# Side-chain swaps in a minibinder for the arginine repressor

This site on the arginine repressor poses a mixed chemical problem. Methionine, leucine, proline and phenylalanine offer nonpolar surface, while lysine, arginine and aspartate place charges close by. A binder has to cover the greasy parts without leaving charged groups cut off from both water and partners.

All structures and binding effects described here are computed predictions, and none is a laboratory measurement.

Target sequence: MSNGPITRTVRQALILDLLEQNQVSSQMQLSELLKQRGVDITQGTLSRDLDELGAKKIRPNGGRAFYAVGTSEDAASSTTAGTREKLRKMLDDLLVSVDHSGNIAVLRTPPAGAPFLASFIDRVGMDEVVGTIAGDDTVFVLARDPMTGKELGEFLSQRRTSL

Starting minibinder, 92 residues: GLSREELLELLRVLMFQIYEFAQEGGDDDLEEAAGRVIRHMNAIAAAGKEPTNADLDEFLSFADEVLREHADSEEFRRIHSDLKETIAKLQQ

Co-folded model of the target and the binder:
């Protein structure tokens, strides 16, 4: 594969493999992985390849952001990954405060924010969450035993920065 | 029609819906703009204030940006139209 000129199709197939097998957080990291496979291309070419592949940075489950490419068969996976990324971003943007009582994490949001936050928590389908109840600015999140409301609240309030 | 308080509540709901659409598609610039706009709207409410006409113009301008990426969505077009109408009533 690395012997002689590599075609755009073959190069892009390799990029897809690398993205699938690694959590690539930057184009520089991807360039280094490509060099390890004998493919040395300009950043401009790499950027164009990522655009043509539809590669996007995602942050599933509040983890590190990394490049991913979806397929039509992965629409449900893309929706799930997108839902978890939206939850992390919504927590970063909307979570005012966190409290707890027993098995309940109590989340505060700005006015009108609670139904949207609760909806995303429900869509993520966390095994740790039994369910949610939302008012206008308050969400009760019921933790599944043995997780306490305190532990769940700490997990939900943890800001994650990628790159 | 709706009272001013009800219009402001509708505004917030519509802006959260638009924020949700802005998170789709992986456009980092749009996602960041969404975060800034929603935090601005939330800060106004936390201060016990109403958005100014300039704030409302900013909210609509952001919604127009999101529309460019979601023009194919009948759901988004309805949300955008409702936002535009709500803002027009608040500016009267």
């Amino acid at each position: 594969m690395s012997n002689g000129p590599i075609t755009r199709t073959v190069r892009q197939a390799l990029i897809l493999d690398l993205l699938e097998q690694n959590q690539v957080s930057s184009q520089m990291q991807l360039s280094e992985l490509l060099k390890q496979r004998g493919v040395d291309i300009t950043q401009g070419t790499l950027s164009r390849d990522l655009d043509e592949l539809g590669a996007k940075k995602i942050r599933p489950n509040g983890g590190r952001a990394f490049y991913a490419v979806g397929t039509s068969e992965d629409a449900a996976s893309s929706t799930t990954a997108g839902t978890r990324e939206k939850l992390r971003k919504m927590l970063d943007d909307l979570l005012v405060s966190v409290d707890h009582s027993g098995n309940i994490a109590v989340l505060r949001t700005p006015p009108a924010g609670a139904p949207f936050l609760a909806s995303f928590i429900d869509r993520v389908g966390m095994d740790e969450v039994v369910g949610t109840i939302a008012g206008d600015d308050t969400v009760f999140v019921l933790a599944r035993d043995p997780m306490t409301g305190k532990e769940l609240g700490e997990f939900l309030s943890q800001r994650r920065t990628s790159l | 029609g709706l009272s001013r308080e009800e219009l402001l509540e509708l505004l917030r709901v519509l802006m959260f819906q638009i924020y949700e659409f802005a998170q789709e598609g992986g456009d980092d610039d749009l996602e960041e703009a969404a975060g800034r706009v929603i935090r601005h709207m939330n800060a106004i409410a936390a201060a016990g204030k109403e958005p100014t006409n300039a704030d409302l113009d900013e909210f609509l301008s952001f919604a127009d940006e999101v529309l460019r990426e979601h023009a194919d969505s009948e759901e988004f077009r309805r949300i955008h139209s409702d936002l535009k109408e709500t803002i027009a009533k608040l500016q009267q």

Each candidate makes one swap in the current lead, the best binder so far. Swapped residues always belong to the binder.

## Glu24 to Arg

Q: For binding to the target, is Glu24 to Arg an upgrade or a downgrade?

A: Neither; it is predicted to be a sideways move. Glu24, on helix 1, has no stable target contact, and the arginine candidate cannot be placed reliably, so the structures offer little explanation. The starting design remains the lead.

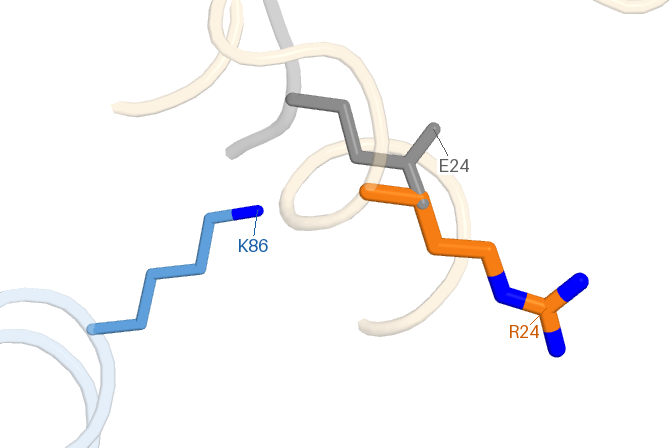
Glu24 to Arg with target Lys86, showing the old side chain in gray, the new one in orange and the target in blue. Throughout, dashed lines are the polar contacts of just the one model drawn; the description keeps to bonds found in a majority of the models.

## Glu20 to Thr

Q: True or false: compared with the current lead, Glu20 to Thr changes binding very little.

A: False; predicted binding improves. On helix 1, Glu20 forms a salt bridge with target Arg123, whereas threonine only grazes target Phe116. These contacts do not explain the gain, though they suggest that this salt bridge is dispensable. Thr20 is carried forward.

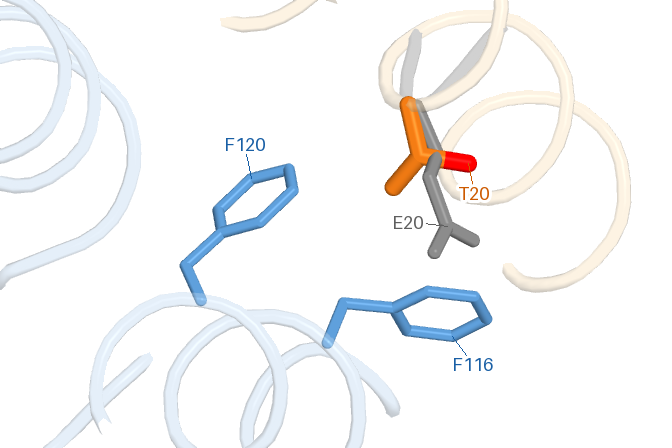
Glu20 to Thr with target Phe116 and Phe120, the old binder superimposed on the new pose.

## Gly35 to Arg

Q: Is binding worse or better with Gly35 to Arg?

A: Worse, by prediction. Gly35, on helix 2, just brushes target Asp93, while arginine presses against it and forms a salt bridge. However, the binder shifts, and its Tyr19 loses contact with target Leu94. Making room for the long side chain may cost more than the charge pair returns. Gly35 stays.

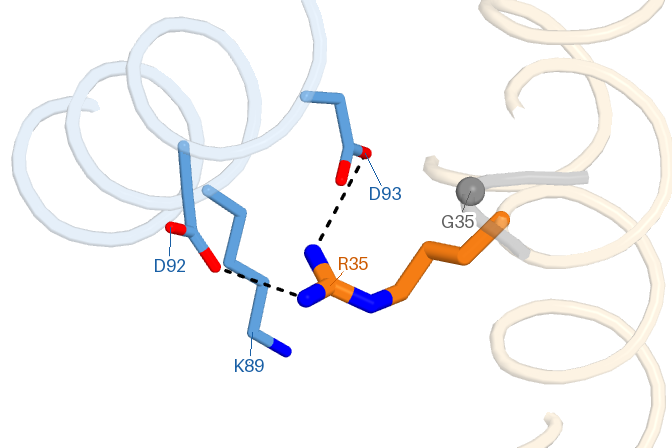
Gly35 to Arg with target Lys89, Asp92 and Asp93.

## Tyr19 to Glu

Q: Would Tyr19 to Glu help or hurt the interaction?

A: It is expected to hurt badly. From helix 1, Tyr19 lies against target Met90, Asp93 and Leu94 and hydrogen-bonds to that aspartate. The glutamate candidate has no dependable pose. Plausibly, the swap both removes a ring that covers nonpolar surface and sets one negative charge beside another. The lead keeps Tyr19.

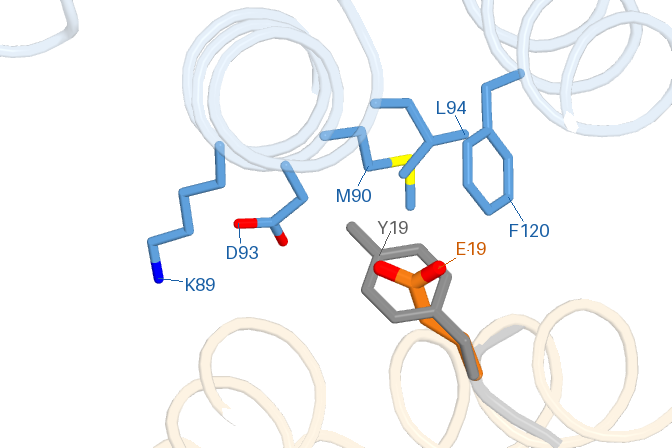
Tyr19 to Glu, overlaid on the earlier pose, with target Met90, Asp93 and Leu94.

## Glu69 to Asn

Q: Should Glu69 to Asn be considered a gain-of-binding swap?

A: No, its computed effect is neutral. Glu69, on helix 3, skims target Gln43, and asparagine skims target Thr42 and Gly44. Such glancing contacts, away from the main site, probably contribute little. The lead is unchanged.

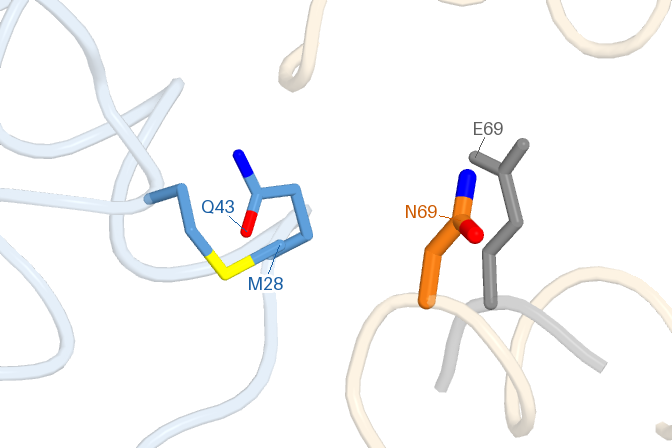
Glu69 to Asn with target Met28 and Gln43.

## Thr20 to Tyr

Q: What consequence does Thr20 to Tyr have for binding?

A: Essentially none; modelled binding is about the same. Thr20 lightly touches target Phe116. Tyrosine reaches from helix 1 to rest against target Met90, Phe120 and Arg123, and hydrogen-bonds to target Ser119 and Arg123. Why these richer contacts bring no advantage is unclear. Thr20 stays.

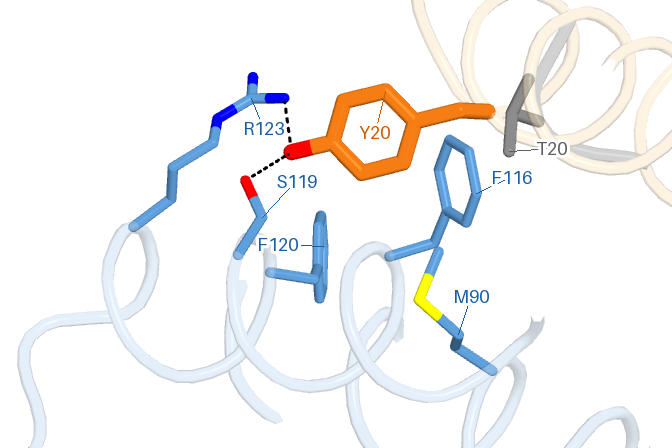
Thr20 to Tyr with target Met90, Phe116, Ser119, Phe120 and Arg123.

## Arg12 to His

Q: Is Arg12 to His an upgrade or a downgrade for binding?

A: A predicted downgrade. Arg12, on helix 1, leans on target Pro111, while histidine makes only faint contact with target Pro111 and Ala112. Arginine's long, flexible side chain may cover the proline in a way that a shorter ring cannot. The swap is dropped.

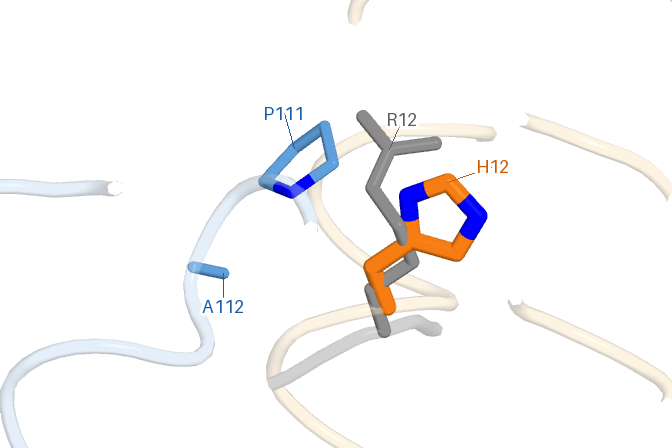
Arg12 to His with target Pro111 and Ala112.

## Arg39 to Leu

Q: True or false: Arg39 to Leu makes little difference to binding.

A: False; computed binding deteriorates. Arg39, on helix 2, sits against target Asp93 and forms a salt bridge with it. Leucine keeps the contact but cannot pair with the charge. The binder also moves, and its Glu31 loses a salt bridge to target Lys89. Lost charge pairing is the likely cost, and Arg39 remains.

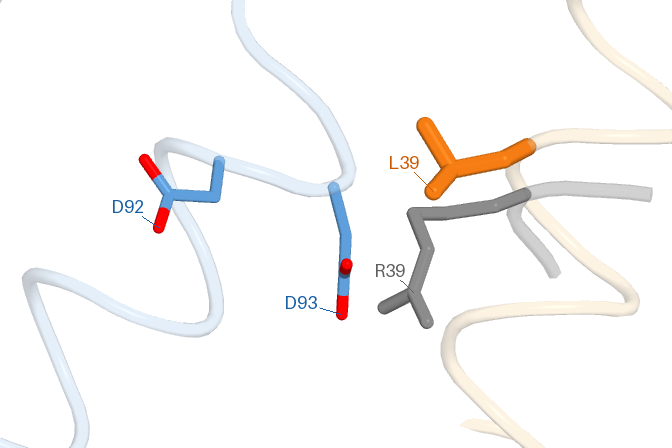
Arg39 to Leu with target Asp92 and Asp93.

## Glu9 to His

Q: Does Glu9 to His make binding worse or better?

A: Better, in the predictions. Glu9, on helix 1, has no persistent partner in the current lead, and in the starting design it lies near the like charge of target Asp136. Histidine nestles against target Ala112 and Asp136, hydrogen-bonding to the latter. This pairing seems to outweigh a lost salt bridge between binder Glu31 and target Lys86. His9 joins the lead.

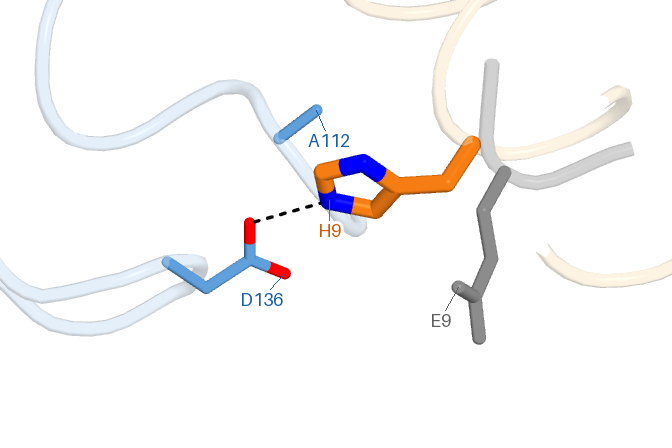
Glu9 to His with target Ala112 and Asp136.

## Arg12 to Ile

Q: Would Arg12 to Ile help or hurt binding?

A: It is predicted to hurt severely. Arg12 rests on target Pro111, but the isoleucine candidate finds no trustworthy placement, so its contacts are unknown. Together with the histidine result, this suggests that reach, and perhaps charge, matters at this helix 1 position. Arg12 is retained.

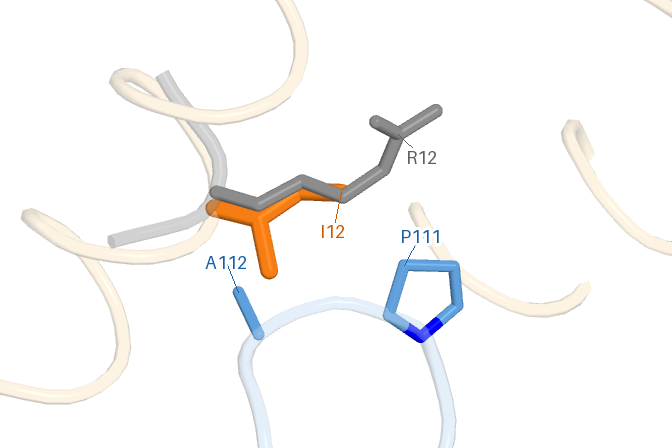
Arg12 to Ile, overlaid on the earlier pose, with target Pro111 and Ala112.

## Glu24 to Leu

Q: Does Glu24 to Leu count as a gain-of-binding swap?

A: No, the modelled effect is neutral. In the current lead, Glu24 only brushes target Lys86 and Arg123. Leucine makes no lasting contact, while binder Glu31 regains its salt bridge with target Lys86. As with arginine earlier, the side chain here seems to matter little. Glu24 stays.

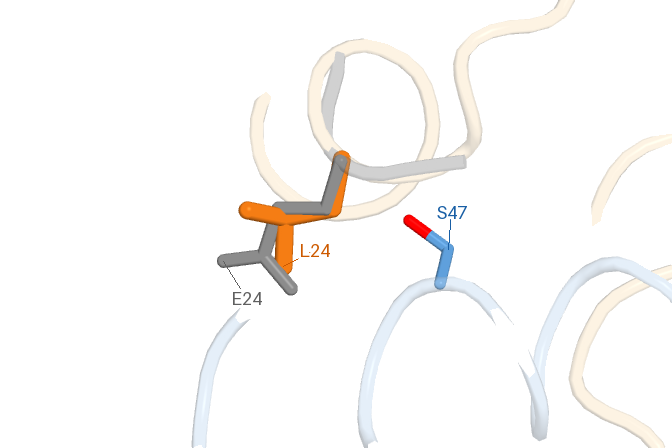
Glu24 to Leu with target Ser47, the old binder superimposed on the new pose.

## Gly25 to Tyr

Q: What does Gly25 to Tyr do to binding?

A: Predicted binding becomes stronger. Gly25, on helix 1, has no regular target contact. In a shifted pose, tyrosine lies against target Gln27 and hydrogen-bonds to target Ser47. Both are outside the main site, so they are an uncertain explanation for the gain. Tyr25 is carried forward.

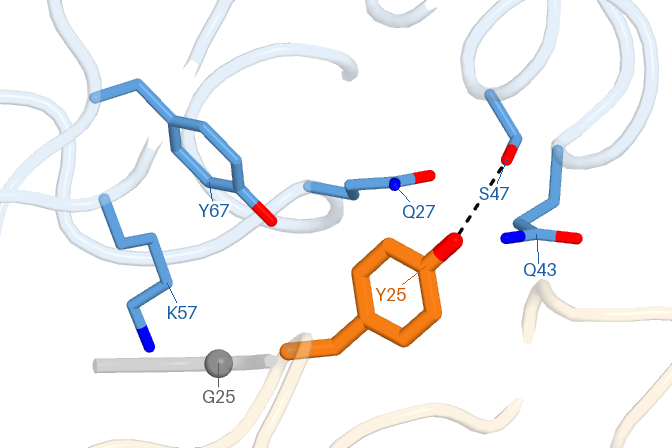
Gly25 to Tyr with target Gln27 and Ser47, the old binder superimposed on the new pose.

## Phe16 to Met

Q: For binding, is Phe16 to Met an upgrade or a downgrade?

A: A large predicted downgrade. From helix 1, Phe16 fits against target Leu94, Ala112, Gly113 and Phe116. Methionine keeps only the leucine and phenylalanine contacts. Binder Tyr19 also parts from target Leu94, and binder Asn42 loses a hydrogen bond to the backbone of target Asp93. A broad, rigid ring apparently fills this space better than a flexible chain. Phe16 remains.

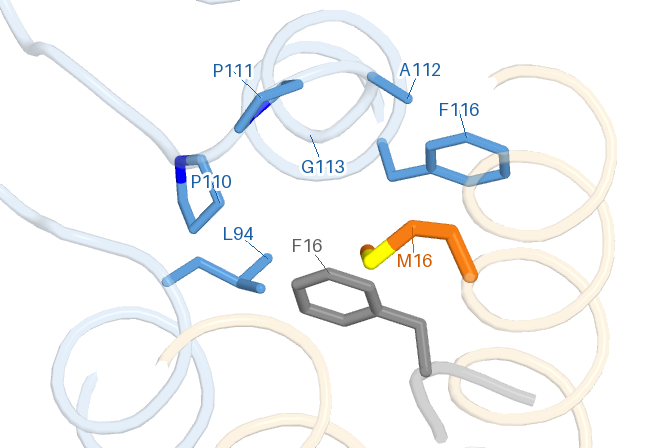
Phe16 to Met with target Leu94, Ala112, Gly113 and Phe116.

## Thr20 to Leu

Q: True or false: Thr20 to Leu leaves binding much as it is.

A: False; modelled binding deteriorates sharply. Thr20 now sits against target Phe116, and the leucine candidate cannot be positioned with confidence. Size alone is a poor explanation, since tyrosine is tolerated in an earlier lead. The hydroxyl shared by threonine and tyrosine may matter, but the contacts do not settle this. The lead keeps Thr20.

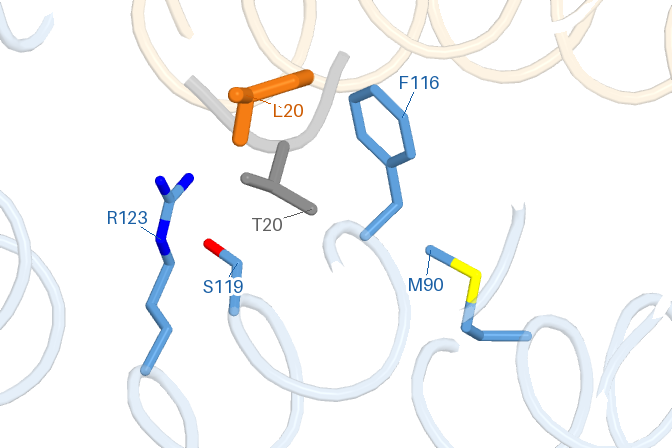
Thr20 to Leu with target Met90, Phe116, Ser119 and Arg123.

## Gln17 to Leu

Q: Is binding worse or better with Gln17 to Leu?

A: Far worse, as computed. Gln17, on helix 1, lies against target Phe116. Leucine holds no consistent contact, and binder Tyr19 comes away from target Met90. Glutamine's longer reach may suit this spot better than a branched hydrocarbon, even beside a nonpolar ring. The swap is dropped.

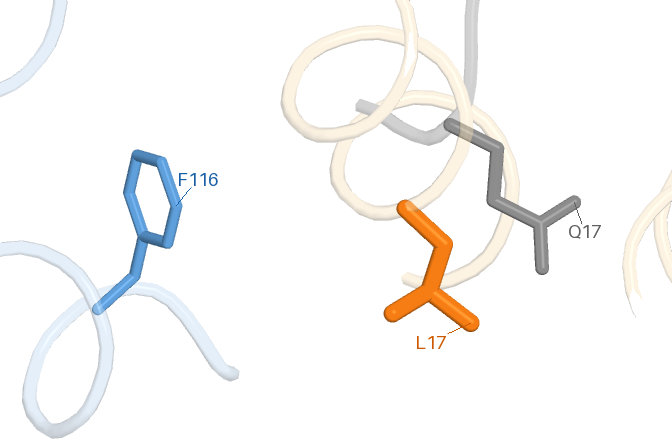
Gln17 to Leu with target Phe116.

## Gln23 to Leu

Q: Would Gln23 to Leu help or hurt the interaction?

A: It is predicted to help greatly. Leucine preserves this helix 1 position's backbone hydrogen bond to target Lys86 and adds packing against target Met90. The pose shifts, bringing binder Thr20 onto target Met90 and binder Glu24 onto target Phe120. Fuller coverage of the nonpolar patch probably accounts for the gain. Leu23 joins the lead.

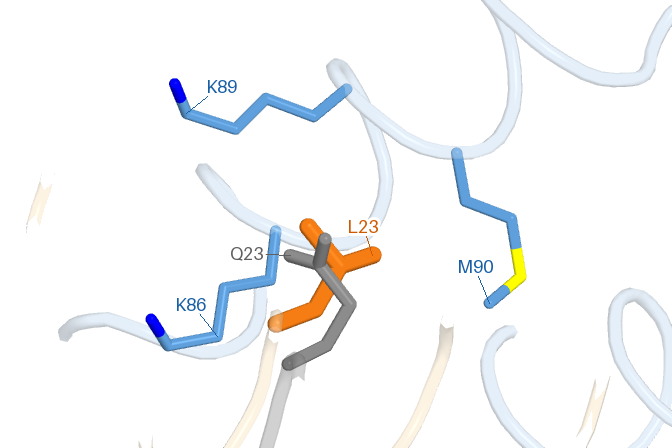
Gln23 to Leu with target Lys86, Lys89 and Met90.

## The resulting design

The best design overall combines Glu9 to His, Glu20 to Thr, Gln23 to Leu and Gly25 to Tyr. It is predicted to bind far better than the start, and its interface is modelled with confidence.

Final sequence: GLSREELLHLLRVLMFQIYTFALEYGDDDLEEAAGRVIRHMNAIAAAGKEPTNADLDEFLSFADEVLREHADSEEFRRIHSDLKETIAKLQQ

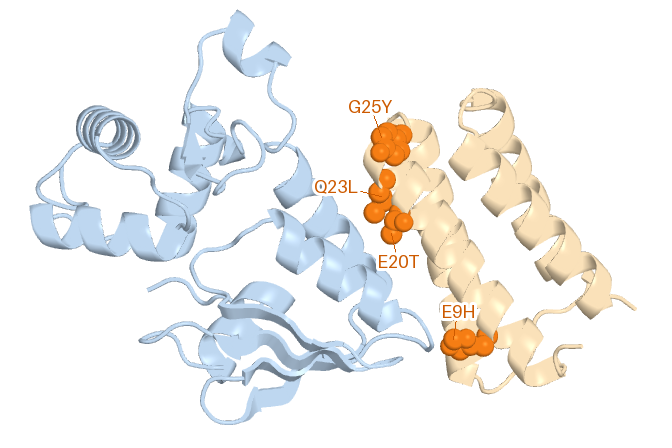
The whole final complex, with the target in pale blue, the binder in pale orange and side chains that differ from the start as orange spheres.

## What this target wants from a binder

The predictions favor a closely fitted core on binder helix 1. Aromatic Phe16 covers the surface around target Leu94 and Phe116, while Tyr19 combines ring packing with a hydrogen bond to target Asp93. Binder Gln17 and Thr20 meet target Phe116, and nonpolar Leu23 covers target Met90. Binder Tyr25 is favored too, although it has no clear role in the final interface.

Around that core, the predictions favor a long arginine at binder position 12 for target Pro111, a hydrogen-bonding histidine at 9 for target Asp136, and a positive charge at 39 for target Asp93. Binder Glu31 pairs with target Lys86 and Lys89, and Glu24 with target Arg123, though no swap isolates the value of those bridges.

The predictions argue against acids facing the target's aspartates, a bulky arginine at binder position 35, shorter side chains at 12, and removing the rings at 16 or 19. They reward added hydrophobicity only selectively: leucine is favored at 23, neutral at 24, and best avoided at 17, 20 and 39.